An arginine on a β-strand, its positive charge next to a run of small hydrophobic side chains, was the most distinctive residue of this site on Acholeplasma protoporphyrinogen oxidase. The binder was a nanobody, numbered here sequentially along its chain rather than by an antibody scheme. All structures were computed, and every verdict on binding was a prediction from a modeled interface, not a measurement.

Target sequence: MSHYFINDPNLKSQERVYHINFANQPFEFTTDKGVFSQDGLDFGSELLLKEVQIKPETKTLLDVGCGVGVLGIILKKLNPGLEVTMSDVNLRALSLAKKNAQKNQIDAKIIESNLYEHIDDKFDLIISNPPIRAGKKIIYTLYSDAIKHLNAGGELWIVVRKQQGAKSTIEFLKTRYDQVDVVARDKGFYIIKSKKN

Starting nanobody: QVQLQESGGGSVQAGGSLRLSCVASGSILNIFFFDWYRQAPGKQRELVAGIDRRGKAEYGDFVKGRFTISRDNAKNTVYLQMDSLKPEDTAVYYCAAEAITLSLEFGEYWGHGTQVTVSS

Structure prediction before any mutation:
């Protein structure tokens, strides 16, 4: 089922434009049914945006698994001094992320990368809302390998559904990170912050 | 593992006040959230209030303005100050916590409940 919309090379592009209001600012995004994106801002991503803390000393952000760029673009627009990198393995999604960055008049580095394969830099902040269909092994590799790409004191911020492995995710993160905090919960989602010393 | 012990329940006249307490004990590493729930006879259990580690509170719609949740992280204790009590507030009140143990097990833990009775 999950492969039906992502891996069908015969699907025609059906681009759709939608609008997001966040922090009293409008944003416009183009998506495509072939990219497996929902119209609008999904609740987990909205909760992540509301809860993530961009401190004055935070200079660099990686949005890993960025999709069409909703998280990275919104955070860059709201924090112009932040250096944002967005990465994904899906080339169609990255093409839309480039279009969406231009539409919202932000500059961000956009990289094709399977997890961190082509990510050479370290970041103050890494965010991700990965799809559950990627599988536990891949998702946990995303969480653990983030350590190699975090600056000292850097943080990983993720969103996880309670019924989609939140317990095991929290327990796993405690084995890898020095600090793990469940910062928020709403409508069956957790926002989890993990910190590298 | 983690045990939750409620106290402070009892009987009060309508318009009165009660303060509930709940102490968490055991092999606790962190308590991320405390909650108060209540259940009246024949009714489903419902959220009264919740609080995160930083003290940010949420309340059930029926409660807004009359009850106040707070916590003391040093004592692993959560409180519910209940003012302007109504007969409809009569229920068993339960403490709950979402916590991680020293053995790194994350879970949801529940107290045994304390009766609150409000007379008209």
């Amino acid at each position: 089922m999950s492969h039906y919309f992502i891996n069908d090379p015969n699907l025609k592009s059906q681009e759709r434009v939608y609008h997001i209001n966040f922090a009293n600012q409008p944003f416009e995004f183009t998506t495509d049914k072939g990219v497996f994106s929902q119209d609008g801002l999904d609740f987990g991503s909205e909760l992540l945006l509301k809860e993530v803390q961009i401190k004055p000393e935070t200079k660099t952000l990686l949005d890993v698994g960025c999709g069409v760029g909703v998280l990275g673009i919104i955070l860059k627009k709201l924090n112009p001094g932040l250096e944002v990198t967005m990465s994904d393995v899906n080339l169609r999604a990255l093409s839309l992320a480039k279009k969406n960055a231009q539409k919202n008049q932000i500059d961000a580095k956009i990289i094709e990368s399977n997890l961190y394969e082509h990510i050479d830099d370290k970041f103050d902040l890494i965010i991700s809302n990965p799809p559950i269909r990627a599988g536990k092994k891949i998702i946990y590799t995303l969480y653990s390998d983030a350590i190699k790409h975090l600056n000292a004191g850097g943080e990983l911020w993720i969103v996880v559904r309670k019924q989609q492995g939140a317990k095991s995710t929290i327990e796993f993160l405690k084995t890898r990170y020095d600090q793990v905090d469940v910062v928020a919960r709403d409508k069956g989602f957790y926002i989890i912050k993990s910190k590298k010393n | 593992q983690v045990q939750l012990q409620e106290s402070g329940g009892g009987s009060v006249q309508a318009g009165g006040s009660l303060r509930l307490s709940c102490v968490a004990s055991g092999s606790i590493l962190n308590i991320f959230f405390f909650d108060w729930y209540r259940q009246a006879p024949g009714k489903q259990r419902e959220l009264v209030a919740g609080i995160d580690r930083r003290g940010k509170a949420e309340y059930g719609d029926f409660v807004k303005g009359r009850f106040t949740i707070s916590r003391d992280n040093a004592k692993n204790t959560v409180y519910l100050q209940m003012d302007s009590l109504k007969p409809e507030d009569t229920a068993v009140y339960y403490c709950a916590a979402e916590a991680i143990t020293l053995s790194l097990e994350f879970g949801e833990y529940w107290g045994h409940g304390t009766q609150v009775t409000v007379s008209s």

That arginine, the target's Arg185, began in salt bridges with the binder's Asp35, Glu58 and Glu98. CDR1 lay against its strand, while CDR3 reached a helix bearing the target's Lys167, Ile170, Glu171 and Lys174. Each candidate was built from, and compared with, the template, meaning the best design up to that point.

## Candidate 1: L104M and F106I

This CDR3 pair ranked far lower than the template. Leu104 had rested against the target's Lys174, while Phe106 had packed against Lys167, Ile170, Glu171 and Tyr190. The candidate could not be placed reliably. Isoleucine may have been too small to span helix and strand as the ring did, though the methionine could have shared the blame.

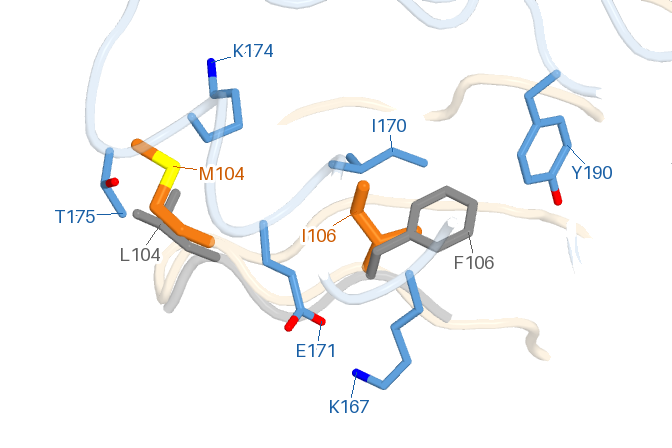
F106I and L104M overlaid on the template's pose near the target's Lys167, Ile170, Lys174 and Tyr190, with old side chains gray, new ones orange and target residues blue. In every panel, a dashed line is a polar contact in that particular model; the discussion ignores those that don't recur across predictions.

## Candidate 2: F33L and E98A

Together, F33L in CDR1 and E98A in CDR3 were computed to be strongly unfavorable. Phe33 had covered the target's Val182, Ala184 and Arg185. Glu98 had formed salt bridges with Lys162 and Arg185 and a hydrogen bond with Tyr190, none of which alanine's methyl group could supply. No dependable pose emerged.

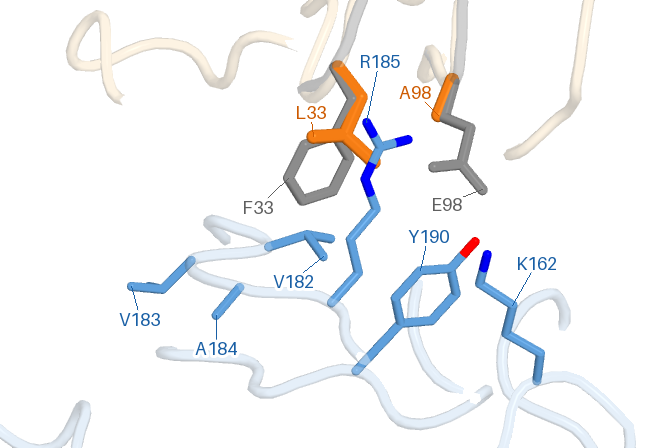
F33L and E98A on the template's pose, beside the target's Lys162, Val182, Arg185 and Tyr190.

## Candidate 3: F33Y and E98I

With F33Y and E98I, the design ranked far lower. Tyrosine kept the ring at position 33 but brought a hydroxyl to a largely nonpolar contact. Isoleucine offered no charge to the target's Lys162 and Arg185. Either could have explained why the modeled complex became uncertain.

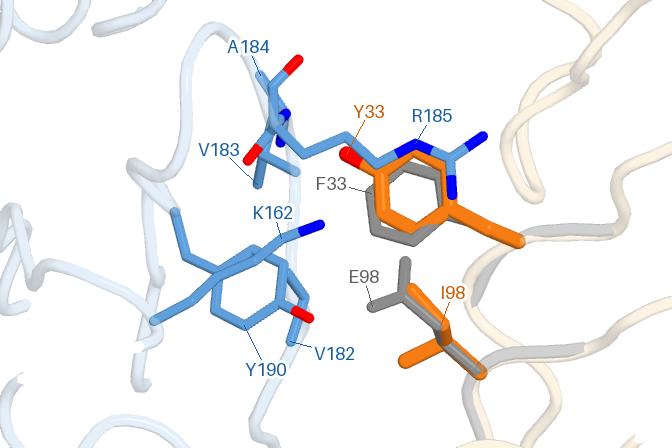
E98I and F33Y on the template's pose, with the target's Lys162, Ala184, Arg185 and Tyr190.

## Candidate 4: R53K and E98Y

Combining R53K in CDR2 with E98Y proved highly unfavorable in the computation. Lysine preserved the charge with which Arg53 had engaged the target's Asp181, whereas tyrosine replaced Glu98's carboxylate with a bulky neutral ring. That made position 98 the likelier culprit, but there was no trustworthy pose to check.

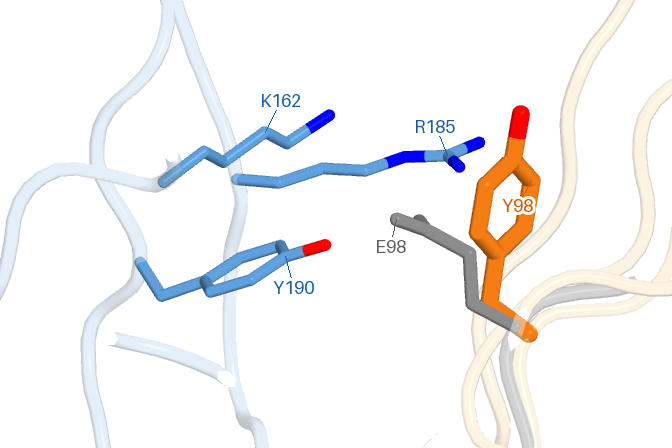
E98Y on the template's pose, near the target's Lys162, Arg185 and Tyr190.

## Candidate 5: F32L and L104D

The candidate carrying F32L and L104D ranked well below the template. Phe32, in CDR1, had lain against the target's Asp181 and Val182, and leucine offered less surface. Aspartate at 104 might have paired with Lys174, but might also have been repelled by Glu171. The model settled on no clear arrangement.

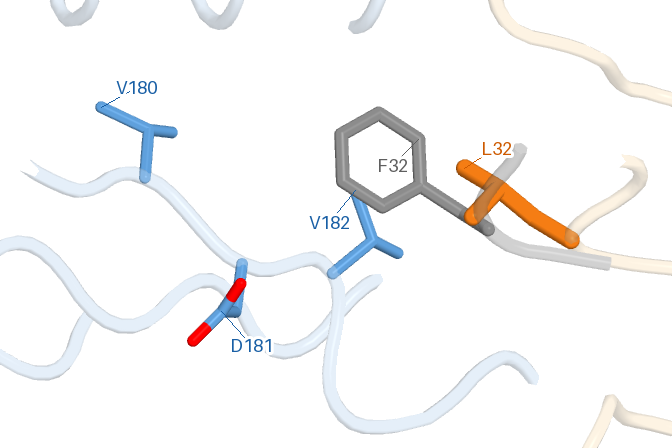
F32L beside the target's Val180, Asp181 and Val182.

## Candidate 6: F33Y and F106W

F33Y with F106W was computed to be very unfavorable. Both positions stayed aromatic, yet the binder had no convincing placement. The added hydroxyl near the target's strand, or the larger indole near Ile170 and Tyr190, may have exceeded the available room.

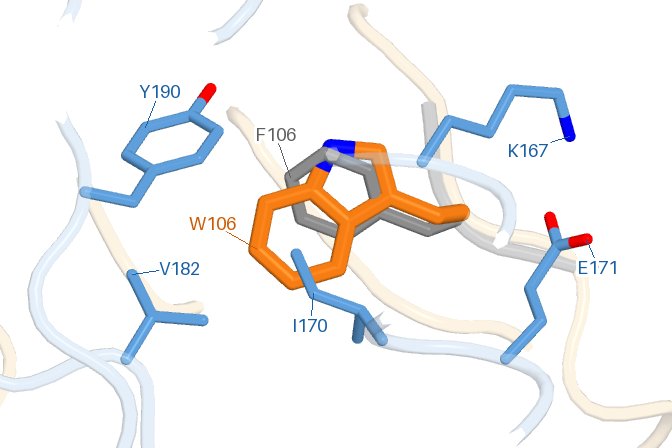
F106W on the template's pose, among the target's Lys167, Ile170, Glu171 and Tyr190.

## Candidate 7: D52N and E105R

D52N in CDR2 and E105R in CDR3 ranked higher, and this candidate became the template. Asp52 had only grazed the target's Val183, whereas Asn52 hydrogen-bonded to its backbone. An amide can donate a hydrogen bond, which a charged carboxylate cannot, so this was a plausible source of the gain. Glu105 had skimmed Lys167 and Glu171, and Arg105 sat close to Lys167, a like-charge pairing that did not explain the improvement.

Elsewhere, the binder's Leu29 gained packing against Lys174. Its Arg54 lost a salt bridge to Glu51 and approached the positive Lys193, and its Glu98 stopped packing against Tyr190. Neither mutation could be credited alone.

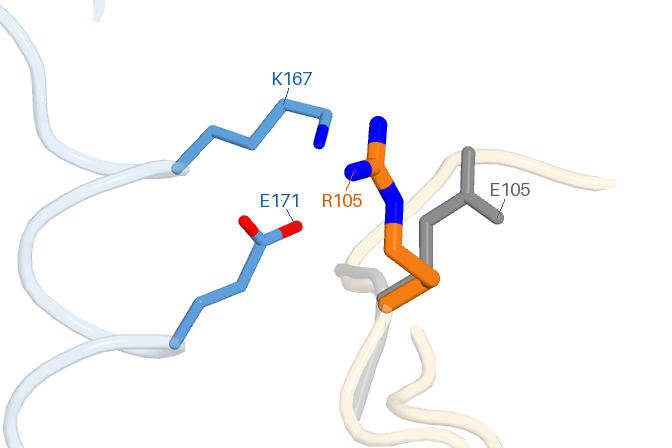
E105R next to the target's Lys167 and Glu171.

## Candidate 8: F32V and F106N

Introducing F32V and F106N sent the ranking far lower. In the new template, both phenylalanines had touched the target's Ile170, with Phe32 also on Val182 and Phe106 on Tyr190. A short valine and a polar asparagine probably covered this hydrophobic patch poorly, although the pose was too uncertain to show it.

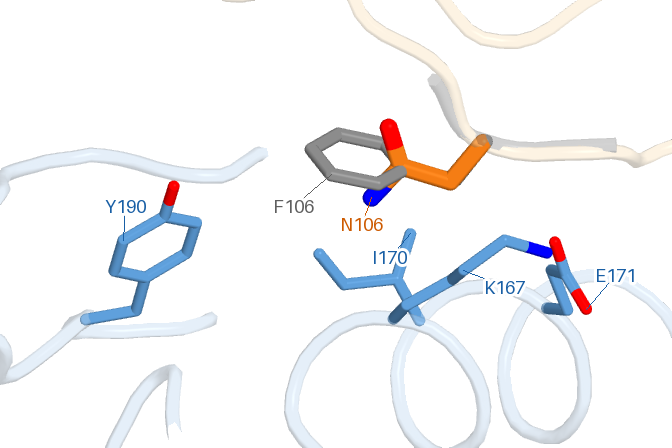
F106N on the template's pose, facing the target's Lys167, Ile170, Glu171 and Tyr190.

## Candidate 9: N30W and R53H

N30W in CDR1, paired with R53H, was computed to be unfavorable. Asn30 had made little contact, and Trp30 both packed against and hydrogen-bonded to the target's Asp181. However, the shorter, mostly neutral His53 hardly reached Asp181, losing arginine's salt bridge. The binder's Glu108 gained a salt bridge to Lys162, but Leu104 lost its packing on Lys174 and Phe106 its packing on Tyr190. The new contacts apparently did not repay the losses.

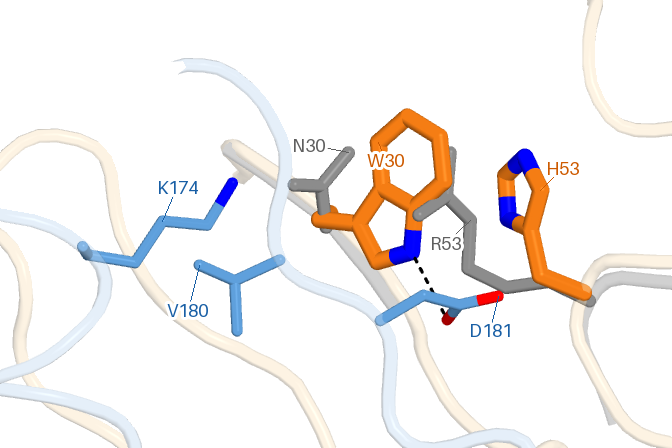
N30W and R53H with the target's Lys174, Val180 and Asp181.

## Candidate 10: I100L and L104G

The CDR3 mutations I100L and L104G were computed to be favorable and were carried into the template. Leu100 lay against the target's Lys174 just as Ile100 had, a sensible match for lysine's long hydrocarbon stem. Gly104 gave up leucine's contact with Lys174 and merely brushed Glu171. The contacts did not account for the gain, though glycine may have let the loop adopt an easier conformation.

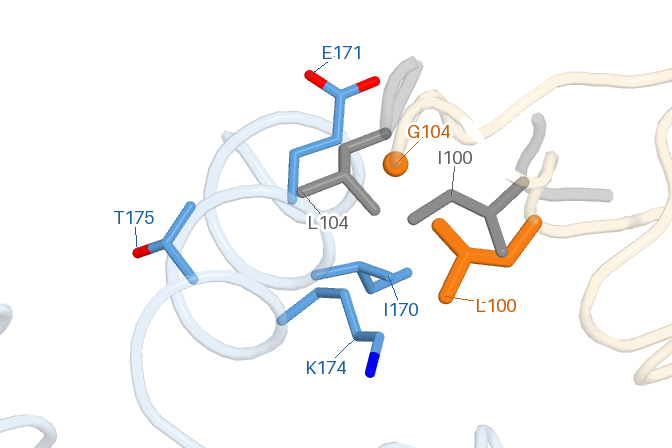
I100L and L104G beside the target's Ile170, Glu171, Lys174 and Thr175.

## Candidate 11: F33L and R54Y

A far lower ranking followed F33L and the CDR2 mutation R54Y. Arg54 had been only loosely engaged, while Tyr54 hydrogen-bonded to the target's Asp181 and Lys193 and packed against Asp181 and Val183. The binder's Glu98 also regained packing on Tyr190, and Glu108 paired with Lys162. But where Phe33 had spanned Val182 through Arg185, Leu33 touched only Arg185. Losing that coverage of the strand seemed to outweigh all the additions.

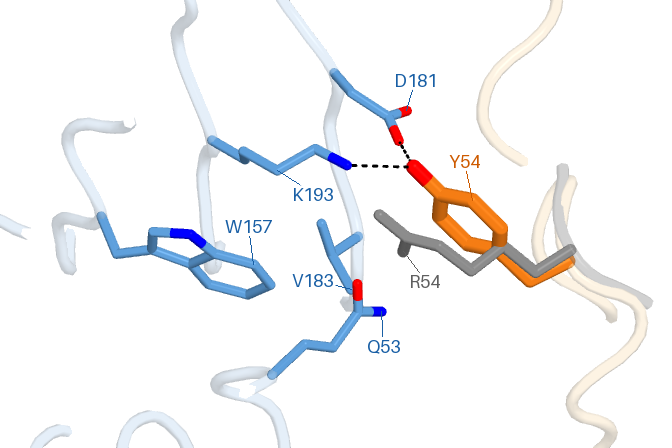
R54Y near the target's Gln53, Asp181, Val183 and Lys193.

## Candidate 12: D35P and L100R

D35P in CDR1 and L100R were together computed to be severely unfavorable, leaving no credible pose. Proline removed Asp35's salt bridge to the target's Arg185 and could have distorted the binder's backbone. Arginine put a positive charge where leucine had leaned on the positive Lys174.

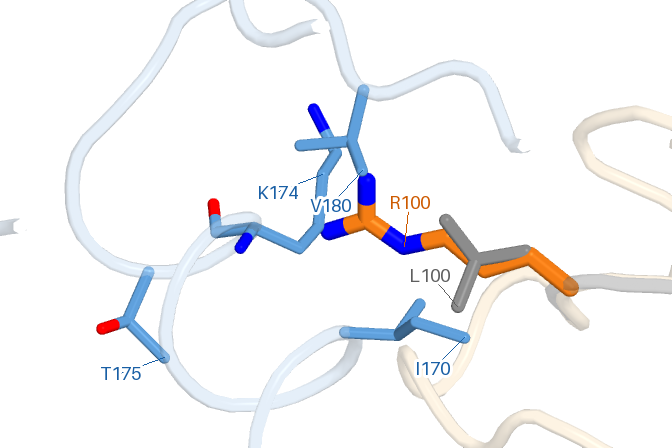
L100R on the template's pose, near the target's Ile170, Lys174 and Val180.

## Candidate 13: F32R and E58R

Placing arginines in CDR1 and CDR2, through F32R and E58R, ranked much lower. Phe32 had lain along the target's Val180, Asp181 and Val182, where the valines offered a charge little compensation. Reversing Glu58 presumably turned attraction to Arg185 into repulsion. The binder's position could not be modeled with confidence.

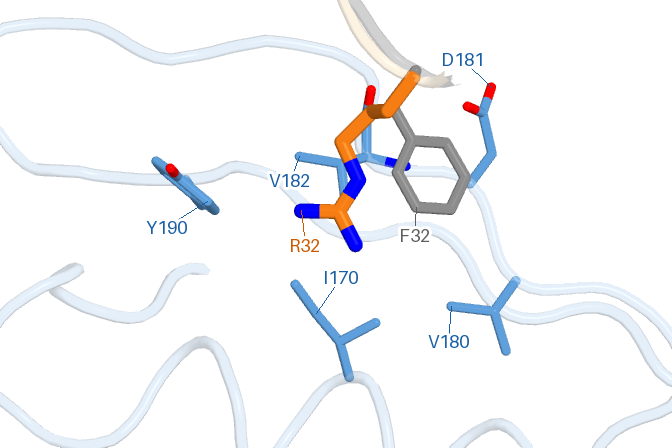
F32R on the template's pose, by the target's Ile170, Val180, Asp181 and Val182.

## Candidate 14: G50D and R105N

G50D in CDR2 with R105N ranked lower. Each looked helpful locally: Asp50 formed a salt bridge with the target's Arg185, which glycine had scarcely touched, and Asn105 replaced a like-charge approach to Lys167 with a hydrogen bond. The binder's Glu98 also packed against Tyr190 again. However, Glu58 lost its own bridge to Arg185, so the extra acid may simply have displaced an existing partner and crowded negative charges together.

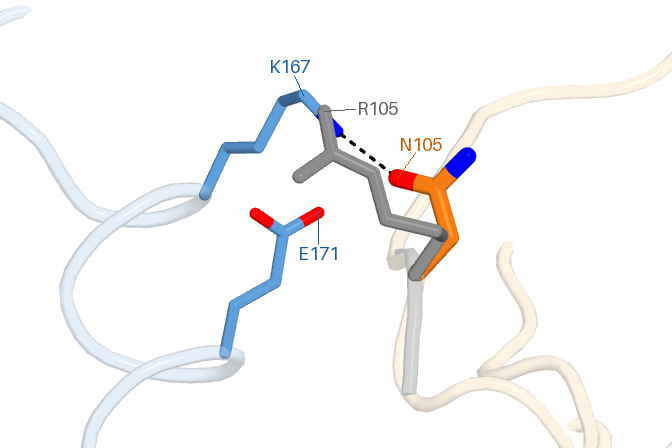
R105N alongside the target's Lys167 and Glu171.

## Candidate 15: F33I and F106E

The computation found F33I with F106E strongly unfavorable. Isoleucine lacked the flat face that Phe33 had laid across the target's strand. Glutamate brought a negative charge to Phe106's place beside Ile170 and the acidic Glu171. No reliable complex remained to separate these possible costs.

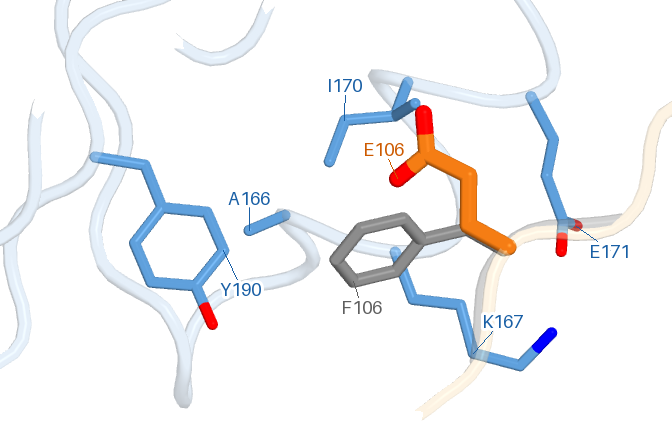
F106E on the template's pose, near the target's Lys167, Ile170, Glu171 and Tyr190.

## Candidate 16: F33R and G104L

F33R and G104L ranked far below the template and gave no well-defined pose. Leucine at 104 had been compatible with a clear pose in earlier templates, which pointed suspicion toward Arg33. It replaced a ring lying on the target's Val182 through Arg185 with a charge likely to repel that arginine.

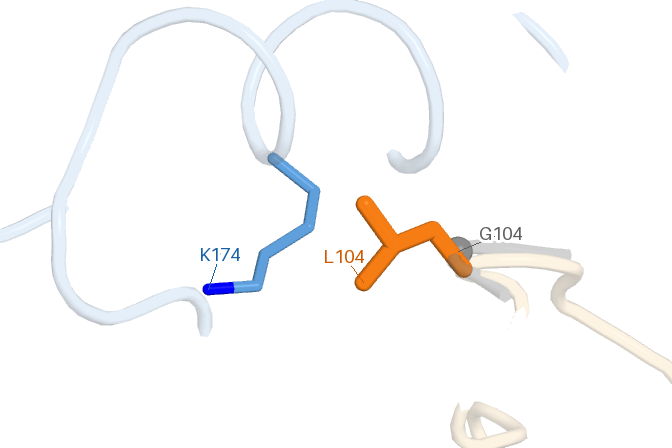
G104L on the template's pose, next to the target's Lys174.

## The resulting design

Candidate 10 was the best overall. It carried D52N, I100L, L104G and E105R, ranked far higher than the starting nanobody, and had a confidently predicted interface.

Final sequence: QVQLQESGGGSVQAGGSLRLSCVASGSILNIFFFDWYRQAPGKQRELVAGINRRGKAEYGDFVKGRFTISRDNAKNTVYLQMDSLKPEDTAVYYCAAEALTLSGRFGEYWGHGTQVTVSS

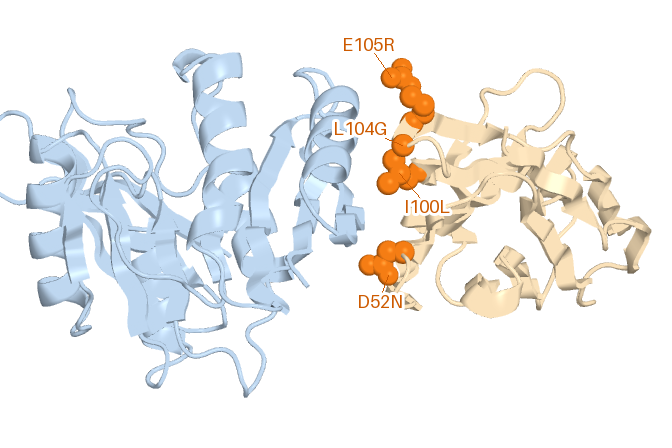
The whole final complex, with the target pale blue, the binder pale orange and side chains that differ from the start as orange spheres.

## What the predictions favored

The predictions favored phenylalanine at binder positions 32 and 33, along the target's Val180 to Arg185 strand, and at 106, between the helix and Tyr190. Every candidate that replaced one ranked far lower, although each also carried a second mutation.

Around these rings, the preferred designs matched charges. The binder's Asp35, Glu58 and Glu98 engaged Arg185, with Glu98 also reaching Lys162 and Tyr190, while its Arg53 paired with Asp181 and its Lys56 with Glu51. Leucines at 29 and 100 lay against Lys174. Asparagine at 52, bonded to the Val183 backbone, and glycine at 104 each belonged to a favorable pair, as did Arg105, whose contribution stayed unclear.

The predictions argued against shrinking, enlarging or charging the phenylalanines, removing the acids around Arg185 or crowding in another, and putting positive side chains against Arg185 or Lys174. New contacts did not lift the ranking when they came at the expense of these established ones.